The target is a LysR family transcriptional regulator from Pseudomonas.

Target sequence: MLVFVVVYHERGVSKAAKKLGLGQPAVSNTLAKLRVRFSDPLFLRPGFRPTPKASQIAVVMPMLVQVQMAFGAIEKL

Starting nanobody, numbered sequentially rather than by an antibody scheme: QVQLQESGGGLVQTGGSLRLSCKASGRLSSIDIVAWSRQAPGKQREFVASIIVVIGVTYYSGSVKGRFTVSRDNAKETVYLQMNDLKPEDSAVYYCAAGKFVDDFDPESYETYWGRGTQVTVSS

Predicted structure:
């Protein structure tokens, strides 16, 4: 999921790969698996624009993580 | 396992400022997200702010946006919460938490490490 979040914010596979210290093929392969998981292209040409689904994931994912980090100790008890 | 230590809490007047620190015992670069939460007596713990460590992207709750700023210092393995224009309703125990995605494909596979908390008290 970190790969997706970084790709979303950097608006590109190459920029995300550089930030993550990964090769571009590793980032592209992760995105390909995520497209299958979410049944969505996630990013469109031209401009590497996020789909509505990708934008929802990018908003919801930080919220879910934030809720887990706020309440995670309660649930793990 | 990463251990976290919050510091910088204390007593401050309304309109004042404090800076909280969250120091990691391990490398900050091995952590994906650092988050601040807070809990006031008799209330549920609530999200305050977070940072995606690798890219420096920050998120804020609506109640603190514009007043609080999260930053990082990788050389000191520390994340900061700068709190400005403090209000009595900001009084709480503030916790930092470090989180790491375990799996690239499963957001529920997420490890969280908590600090012990630091008290912030804002007097009217």
């Amino acid at each position: 999921m970190l790969v997706f979040v970084v790709v979303y914010h950097e608006r590109g596979v190459s920029k995300a790969a550089k930030k993550l210290g990964l090769g571009q093929p590793a980032v592209s392969n992760t995105l390909a698996k995520l497209r299958v998981r979410f049944s969505d292209p996630l990013f469109l040409r031209p401009g590497f624009r996020p789909t509505p689904k990708a934008s929802q994931i990018a908003v919801v994912m930080p919220m879910l993580v934030q809720v887990q980090m706020a309440f995670g100790a309660i649930e793990k008890l | 396992q990463v251990q976290l230590q919050e510091s910088g809490g204390g007593l401050v007047q309304t309109g004042g400022s404090l800076r909280l620190s969250c120091k990691a015992s391990g490398r900050l670069s091995s952590i994906d997200i650092v988050a601040w939460s807070r809990q006031a007596p008799g209330k549920q713990r609530e999200f305050v702010a977070s940072i995606i460590v690798v890219i420096g992207v920050t998120y804020y709750s609506g109640s603190v946006k514009g007043r609080f700023t999260v930053s990082r210092d990788n050389a000191k393995e520390t994340v900061y919460l700068q709190m400005n224009d403090l209000k009595p309703e900001d009084s709480a125990v503030y916790y930092c938490a470090a989180g790491k995605f375990v799996d690239d494909f499963d957001p529920e596979s997420y490890e969280t490490y908590w600090g012990r908390g630091t008290q912030v008290t804002v007097s009217s």

All structures and outcomes here are computed, not measured, with each effect read from a comparison of predicted interfaces.

In terms of predicted binding, F101→L/D104→G is a step backward from the starting design, which remains the reference. In that design, CDR3 residue F101 lies against target M1, L2, M61 and V65, and D104 makes a backbone-to-backbone hydrogen bond with M1. Leucine offers less surface than the ring, and glycine may loosen the loop. The candidate cannot be placed reliably on the target, so both explanations are inferences.

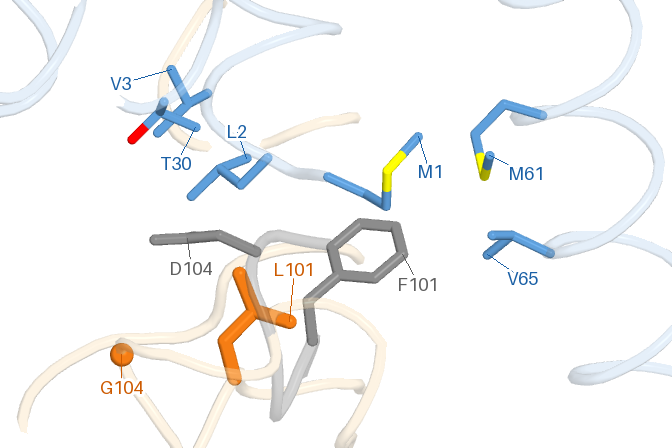
F101→L/D104→G laid onto the earlier pose near target M1, L2, M61 and V65, with old side chains in gray, new ones in orange and target residues in blue. These views use one predicted model apiece and draw its polar contacts as dashes; a bond that most other predictions lack is treated as absent in the text.

Carrying I33→Q/F105→Y, the binder is predicted to bind better than the reference. In CDR1, I33 rests on target V65 and M69, whereas Q33 lies against M61 and hydrogen-bonds to its backbone. In CDR3, Y105 keeps the phenylalanine's contacts with target K33 and L34 and its backbone hydrogen bond to R37, and also reaches T30. Both changes add a polar group to a sizeable side chain, which may suit partly exposed sites, but the pose shifts and their effects cannot be separated. This candidate becomes the reference.

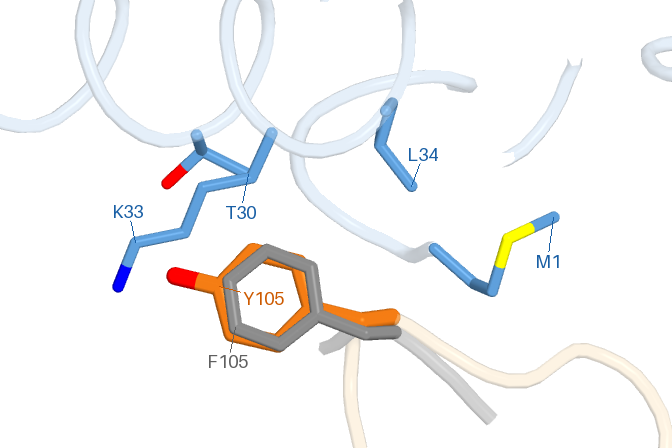
F105→Y beside target M1, T30, K33 and L34.

Against the reference, the I52→L/V54→P variant loses on predicted affinity. Both positions are in CDR2. Residue 52 trades target M61 for L2, and P54 keeps the valine's contact with L20 while adding L2. Meanwhile, binder D104 loses the hydrogen bonds its side chain makes to the backbone of target M1 and L2. The new nonpolar contacts may not repay that loss, and proline could also constrain the loop. Neither change is kept.

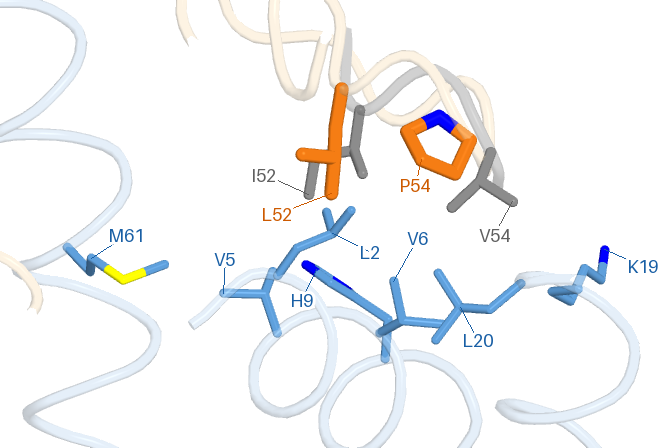
I52→L/V54→P among target L2, V5, L20 and M61.

For modelled binding, F101→K/Y105→F is a large step backward from the reference, and no dependable pose emerges. F101 sits among target M1, M61 and L64, nonpolar surroundings for a charged lysine. Position 105 merely returns to its starting residue, giving up the tyrosine that reaches target T30. Lysine is thus the likelier cause, although the pair does not isolate it. The reference stands.

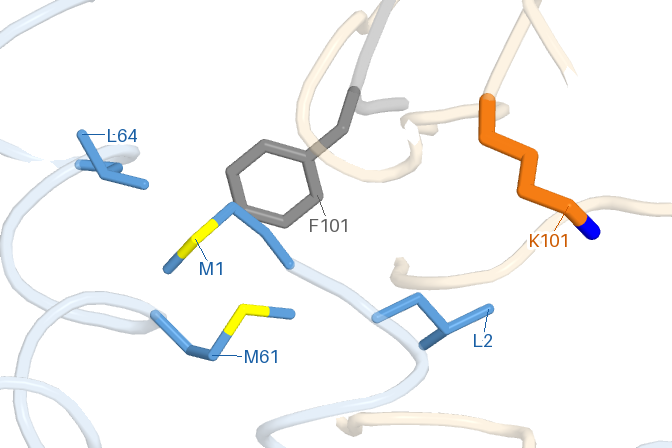
F101→K laid onto the earlier pose, with target M1, L2, M61 and L64.

With D32→Y/F101→Q, the binder is expected to bind less well than the reference. In CDR1, Y32 retains the aspartate's contact with target L2 and adds V65. Q101 still touches M1 and hydrogen-bonds to the backbone of M1 and L2, but leaves M61 and L64. The pose shifts, and binder Q33 loses its hold on target M61. Giving up the ring at 101 may outweigh what the tyrosine adds. Both changes are dropped.

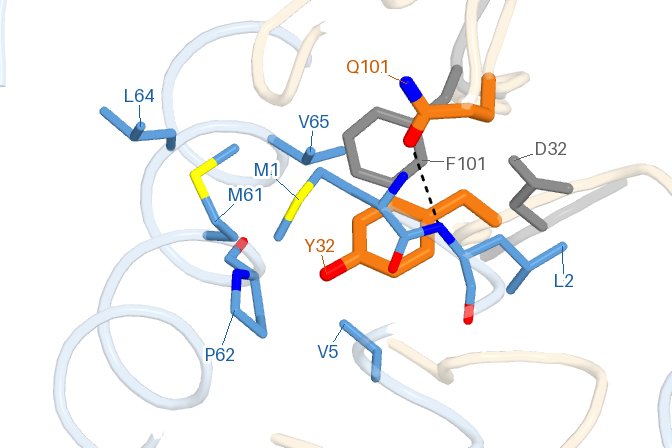
D32→Y/F101→Q near target M1, L2, M61, L64 and V65.

The I52→F/V54→Y variant loses heavily to the reference on computed affinity. I52 contacts target M61 and V54 contacts L20, both through compact aliphatic side chains. Putting aromatic rings so close together in CDR2 may crowd this surface, but without a trustworthy pose, no clash can be confirmed. The reference is unchanged.

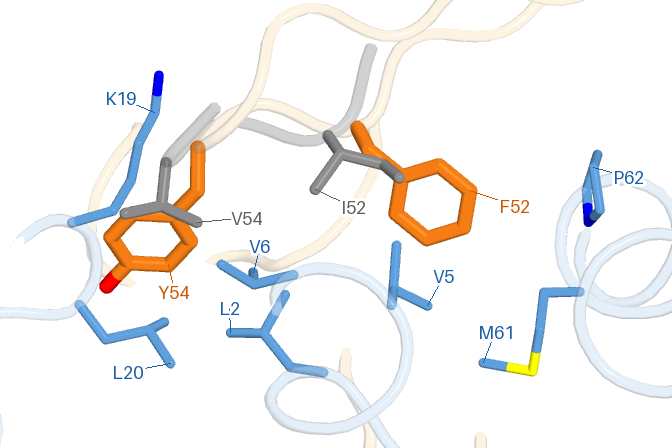
I52→F/V54→Y with target L2, V5, L20 and M61.

In predicted binding, D32→A/D104→V is a step down from the reference. A32 only grazes target L2 and L20. D104 hydrogen-bonds to the backbone of M1 and L2, where a target helix begins and its free amide groups suit a carboxylate. Valine cannot make those side-chain bonds. The binder adopts a different pose, with V104 against target G21 and bonded backbone to backbone with G23, suggesting that the aspartate helps locate CDR3. The candidate is set aside.

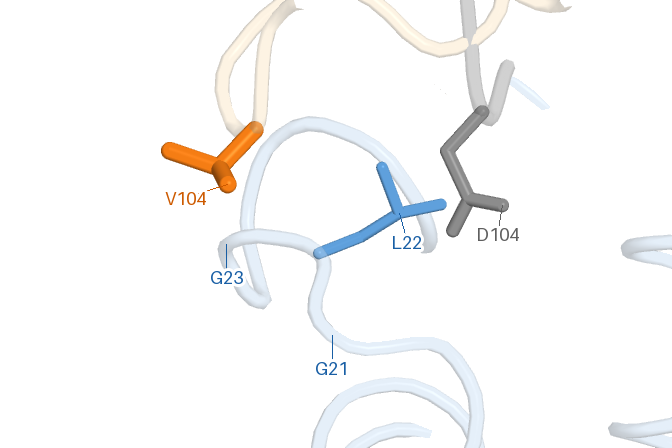
D104→V with the old binder laid onto the new pose, beside target G21, L22 and G23.

Carrying I55→F/Y110→L, the binder is severely impaired in predicted binding relative to the reference. In CDR2, I55 fits against target V6, H9 and K19. In CDR3, Y110 lies on L64 and V65 and has a backbone hydrogen bond to Q68. Phenylalanine may be too bulky for the first site, and leucine may lack the reach for the second. The pose is too uncertain to tell, and neither change goes forward.

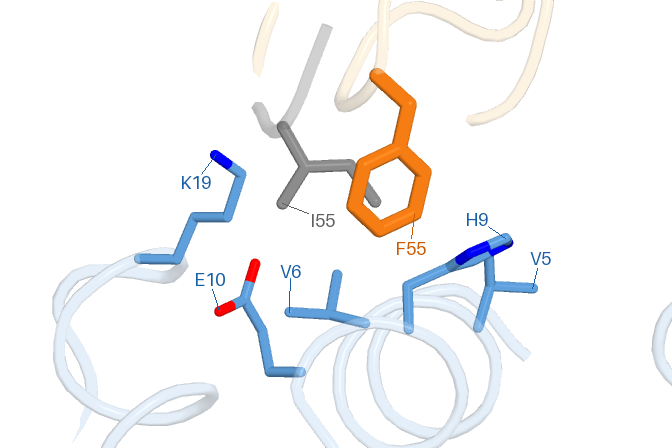
I55→F near target V6, H9 and K19.

Against the reference, V57→E/D103→H loses on modelled affinity. In CDR2, E57 touches target H9 just as valine does, with no salt bridge to show for its charge. In CDR3, D103 only brushes target M1, and H103 has no lasting contact. Other contacts rearrange, including the loss of binder Q33's packing on target M61, but they do not clearly explain the result. The reference stays.

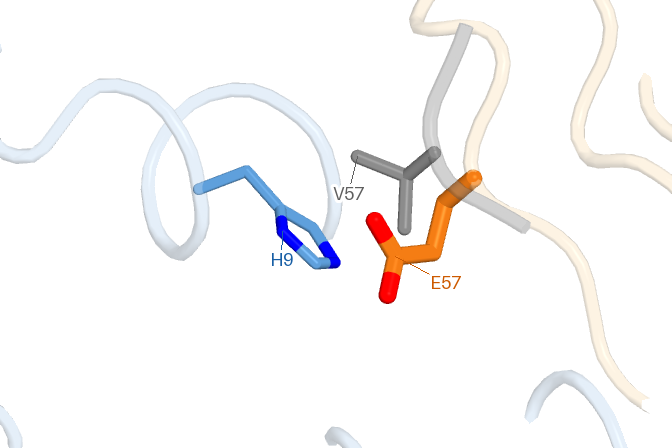
V57→E beside target H9.

In terms of predicted binding, D32→F/A97→I is an improvement over the reference. D32 contacts only target L2, while F32 spans L2, V5 and M61, a nonpolar patch that should suit a ring better than a carboxylate. At the base of CDR3, A97 has no consistent contact in the reference, but I97 reaches target V65 and M69. Binder Q33 moves its hydrogen bond from the backbone of target M61 to that of P62. Unlike the earlier tyrosine at 32, this ring arrives with F101 intact. Both changes enter the new reference.

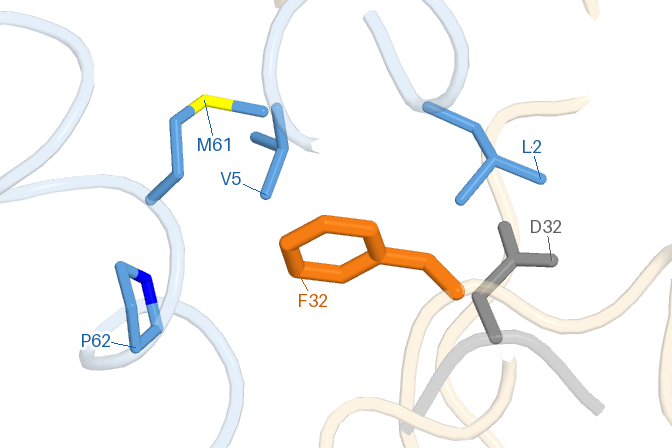
D32→F among target L2, V5, M61 and P62.

With I31→R/Y110→K, the binder is predicted to bind far less well than the reference. In CDR1, I31 scarcely meets target L2, and R31 instead hydrogen-bonds to the backbone of L20 and G21. K110 keeps the tyrosine's contact with Q68 but loses L64 and V65. The pose shifts, and binder F32 comes away from target L2, V5 and M61. That lost nonpolar packing plausibly costs more than the new hydrogen bonds return. The pair is discarded.

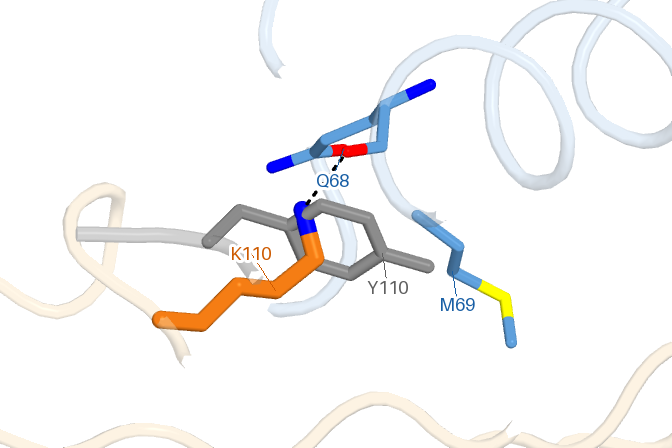
Y110→K with the old binder laid onto the new pose, near target Q68 and M69.

Against the reference, the V57→R/D104→L variant loses by a wide margin on predicted affinity and has no credible pose. V57 makes only a glancing contact with target H9. D104, by contrast, now hydrogen-bonds to the backbone of M1, L2 and V3. Leucine is similar in shape but cannot accept those bonds, which is a likely cause, though arginine near target H9 may contribute. The reference holds.

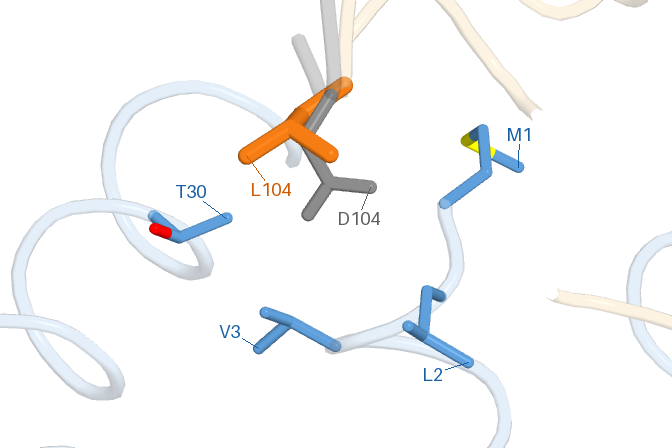
D104→L with target M1, L2, V3 and T30.

For computed binding, G99→A/T112→I is a gain over the reference. Both positions are in CDR3. G99 has no stable contact, whereas the methyl group of A99 meets target M69. T112 rests on Q68, and I112 keeps that contact while extending to M69. Together they appear to enclose the methionine in more nonpolar surface. Binder F32 also resettles, leaving target M61 and gaining M1, P62 and V65. This candidate takes over as the reference.

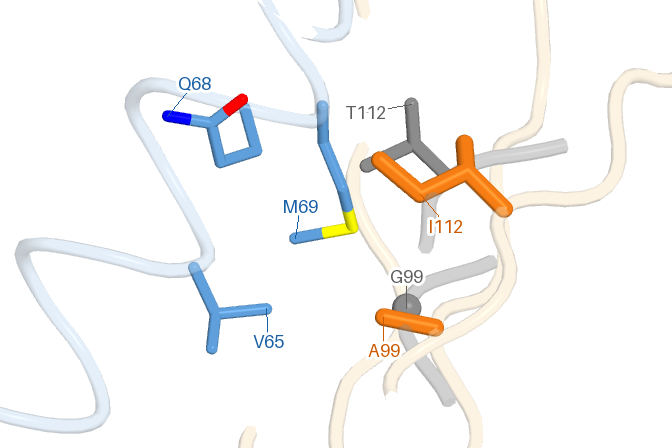
G99→A/T112→I beside target V65, Q68 and M69.

Carrying I52→M/I97→A, the binder is improved in predicted binding relative to the reference. I52 touches target P62, and M52 reaches both P62 and V5. Its long, unbranched side chain may fit in a way that leucine and phenylalanine do not, though each was tried with a different partner change. A97 contacts target M69 just as I97 does, so the extra bulk seems dispensable here. Elsewhere, binder F32 regains target M61, V54 gains L2 and S50 hydrogen-bonds to Q66. Both changes are carried forward.

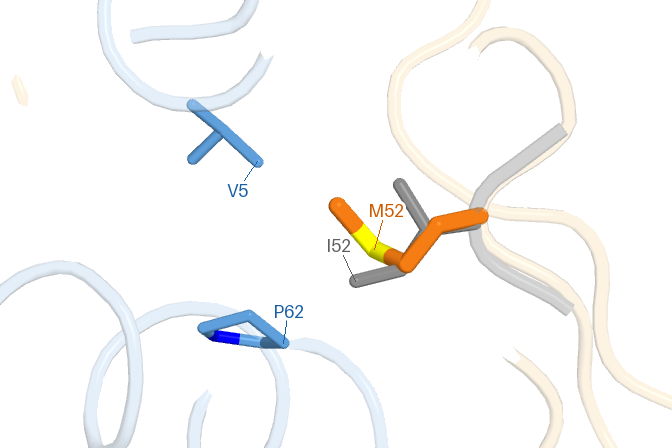
I52→M with target V5 and P62.

The F32→D/Q33→R variant falls far behind the reference on expected affinity. F32 covers target M1, L2, V5, M61, P62 and V65, while the restored aspartate only skims L2 and V5. R33 keeps the glutamine's contact with M69 but hydrogen-bonds to Q66 instead of the P62 backbone. Binder M52 also loses target V5 and P62, and F101 loses M61. The ring at 32 appears to support a whole nonpolar cluster, although the arginine may share the blame. The reference is retained.

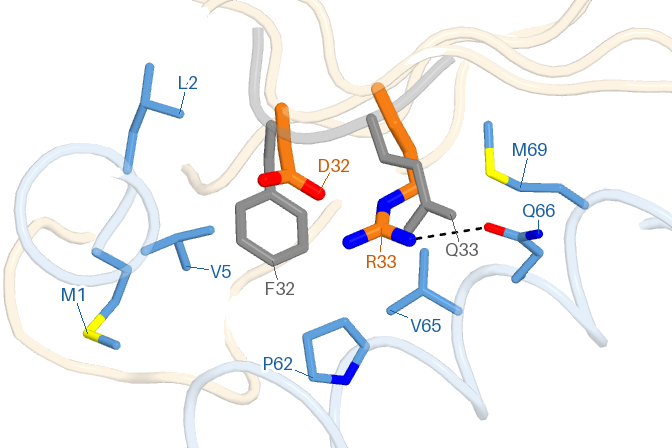
F32→D/Q33→R among target L2, V5, P62, Q66 and M69.

In terms of predicted binding, D106→M/Y110→R is neither a clear gain nor a clear loss relative to the reference. In CDR3, D106 forms a salt bridge with target R37, which M106 hardly touches. Y110 lies against Q68, whereas R110 hydrogen-bonds to it and packs against V65. A loss at one site may cancel a gain at the other, or both effects may be small. The reference keeps its place.

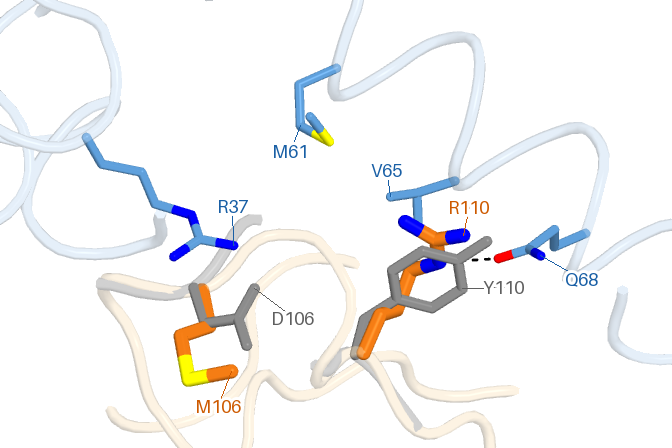
D106→M/Y110→R near target R37, V65 and Q68.

With S29→D/D104→Q, the binder is weaker in modelled binding than the reference. In CDR1, S29 lightly touches target L2, K19 and L20, and D29 makes no persistent contact. Q104 preserves the backbone-to-backbone bond with target M1, but loses the aspartate's side-chain bonds to M1, L2 and V3 and its packing there and on T30. Binder F32 also loses target M1, L2 and V5. Polarity alone seems insufficient at 104, where the short, charged side chain probably matters. Neither change is adopted.

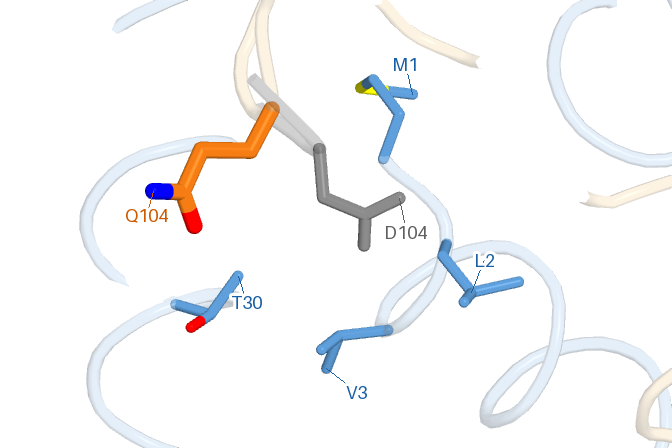
D104→Q beside target M1, L2, V3 and T30.

Against the reference, the F101→Y/V102→I variant roughly ties on predicted affinity. Y101 keeps the phenylalanine's contact with target M1 but loses M61, as does binder F32. Residue 102 has no regular target contact in either form. Since the candidates with leucine, lysine or glutamine at 101 all fare worse, the tie is consistent with a preference for an aromatic ring. The reference remains.

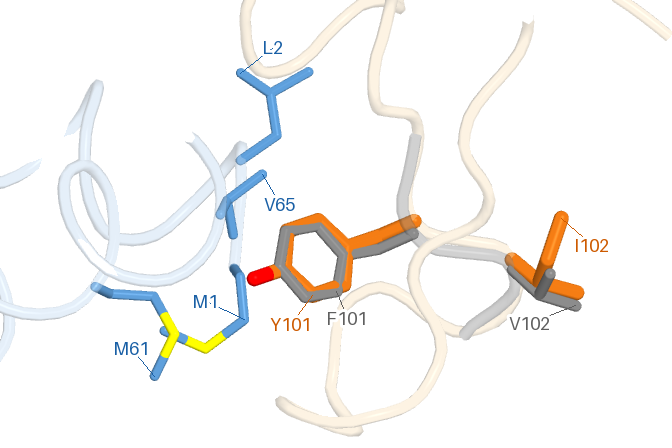
F101→Y/V102→I near target M1, L2, M61 and V65.

The best design overall is the reference established by I52→M/I97→A, which differs from the start by D32→F/I33→Q/I52→M/G99→A/F105→Y/T112→I. It is predicted to bind far better than the starting nanobody, and its interface is modelled with confidence.

Final sequence: QVQLQESGGGLVQTGGSLRLSCKASGRLSSIFQVAWSRQAPGKQREFVASIMVVIGVTYYSGSVKGRFTVSRDNAKETVYLQMNDLKPEDSAVYYCAAAKFVDDYDPESYEIYWGRGTQVTVSS

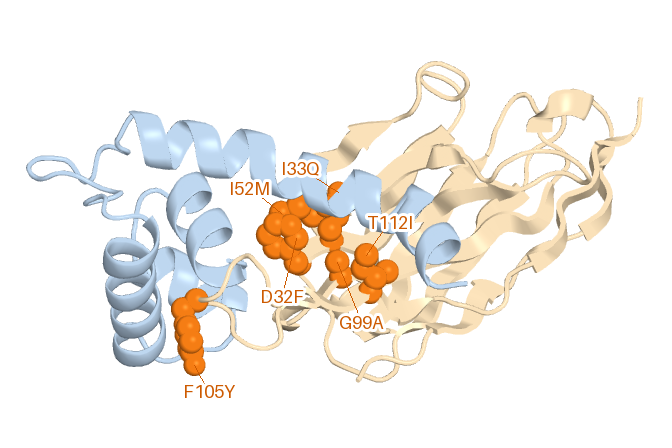
The final complex, with the target in pale blue, the binder in pale orange and side chains that differ from the start as orange spheres.

The predictions favor a binder that covers the nonpolar surface formed by target M1, L2, V5, M61, P62 and V65. Phenylalanine at binder position 32 is central, supported by a flexible methionine at 52 and an aromatic ring at 101, with compact V54 and I55 extending the contact toward target V6, H9 and L20. Around target M69, they favor alanine at binder 97 and 99 and isoleucine at 112.

The favored polar anchor is binder D104, bonded to the backbone of target M1, L2 and V3, and every candidate that replaces it fares worse. Binder Q33 and S50 add hydrogen bonds to target P62 and Q66, and binder Y105 lies against target K33 and L34. The salt bridge from binder D106 to target R37 can be given up at no clear predicted cost when binder 110 becomes arginine.

The predictions argue against a small or charged residue at binder 32, a non-aromatic one at 101, added aromatic bulk at 52, 54 or 55, a charge at 57, and leucine or lysine at 110. Because every change is tested as part of a pair, these preferences for individual positions remain inferences.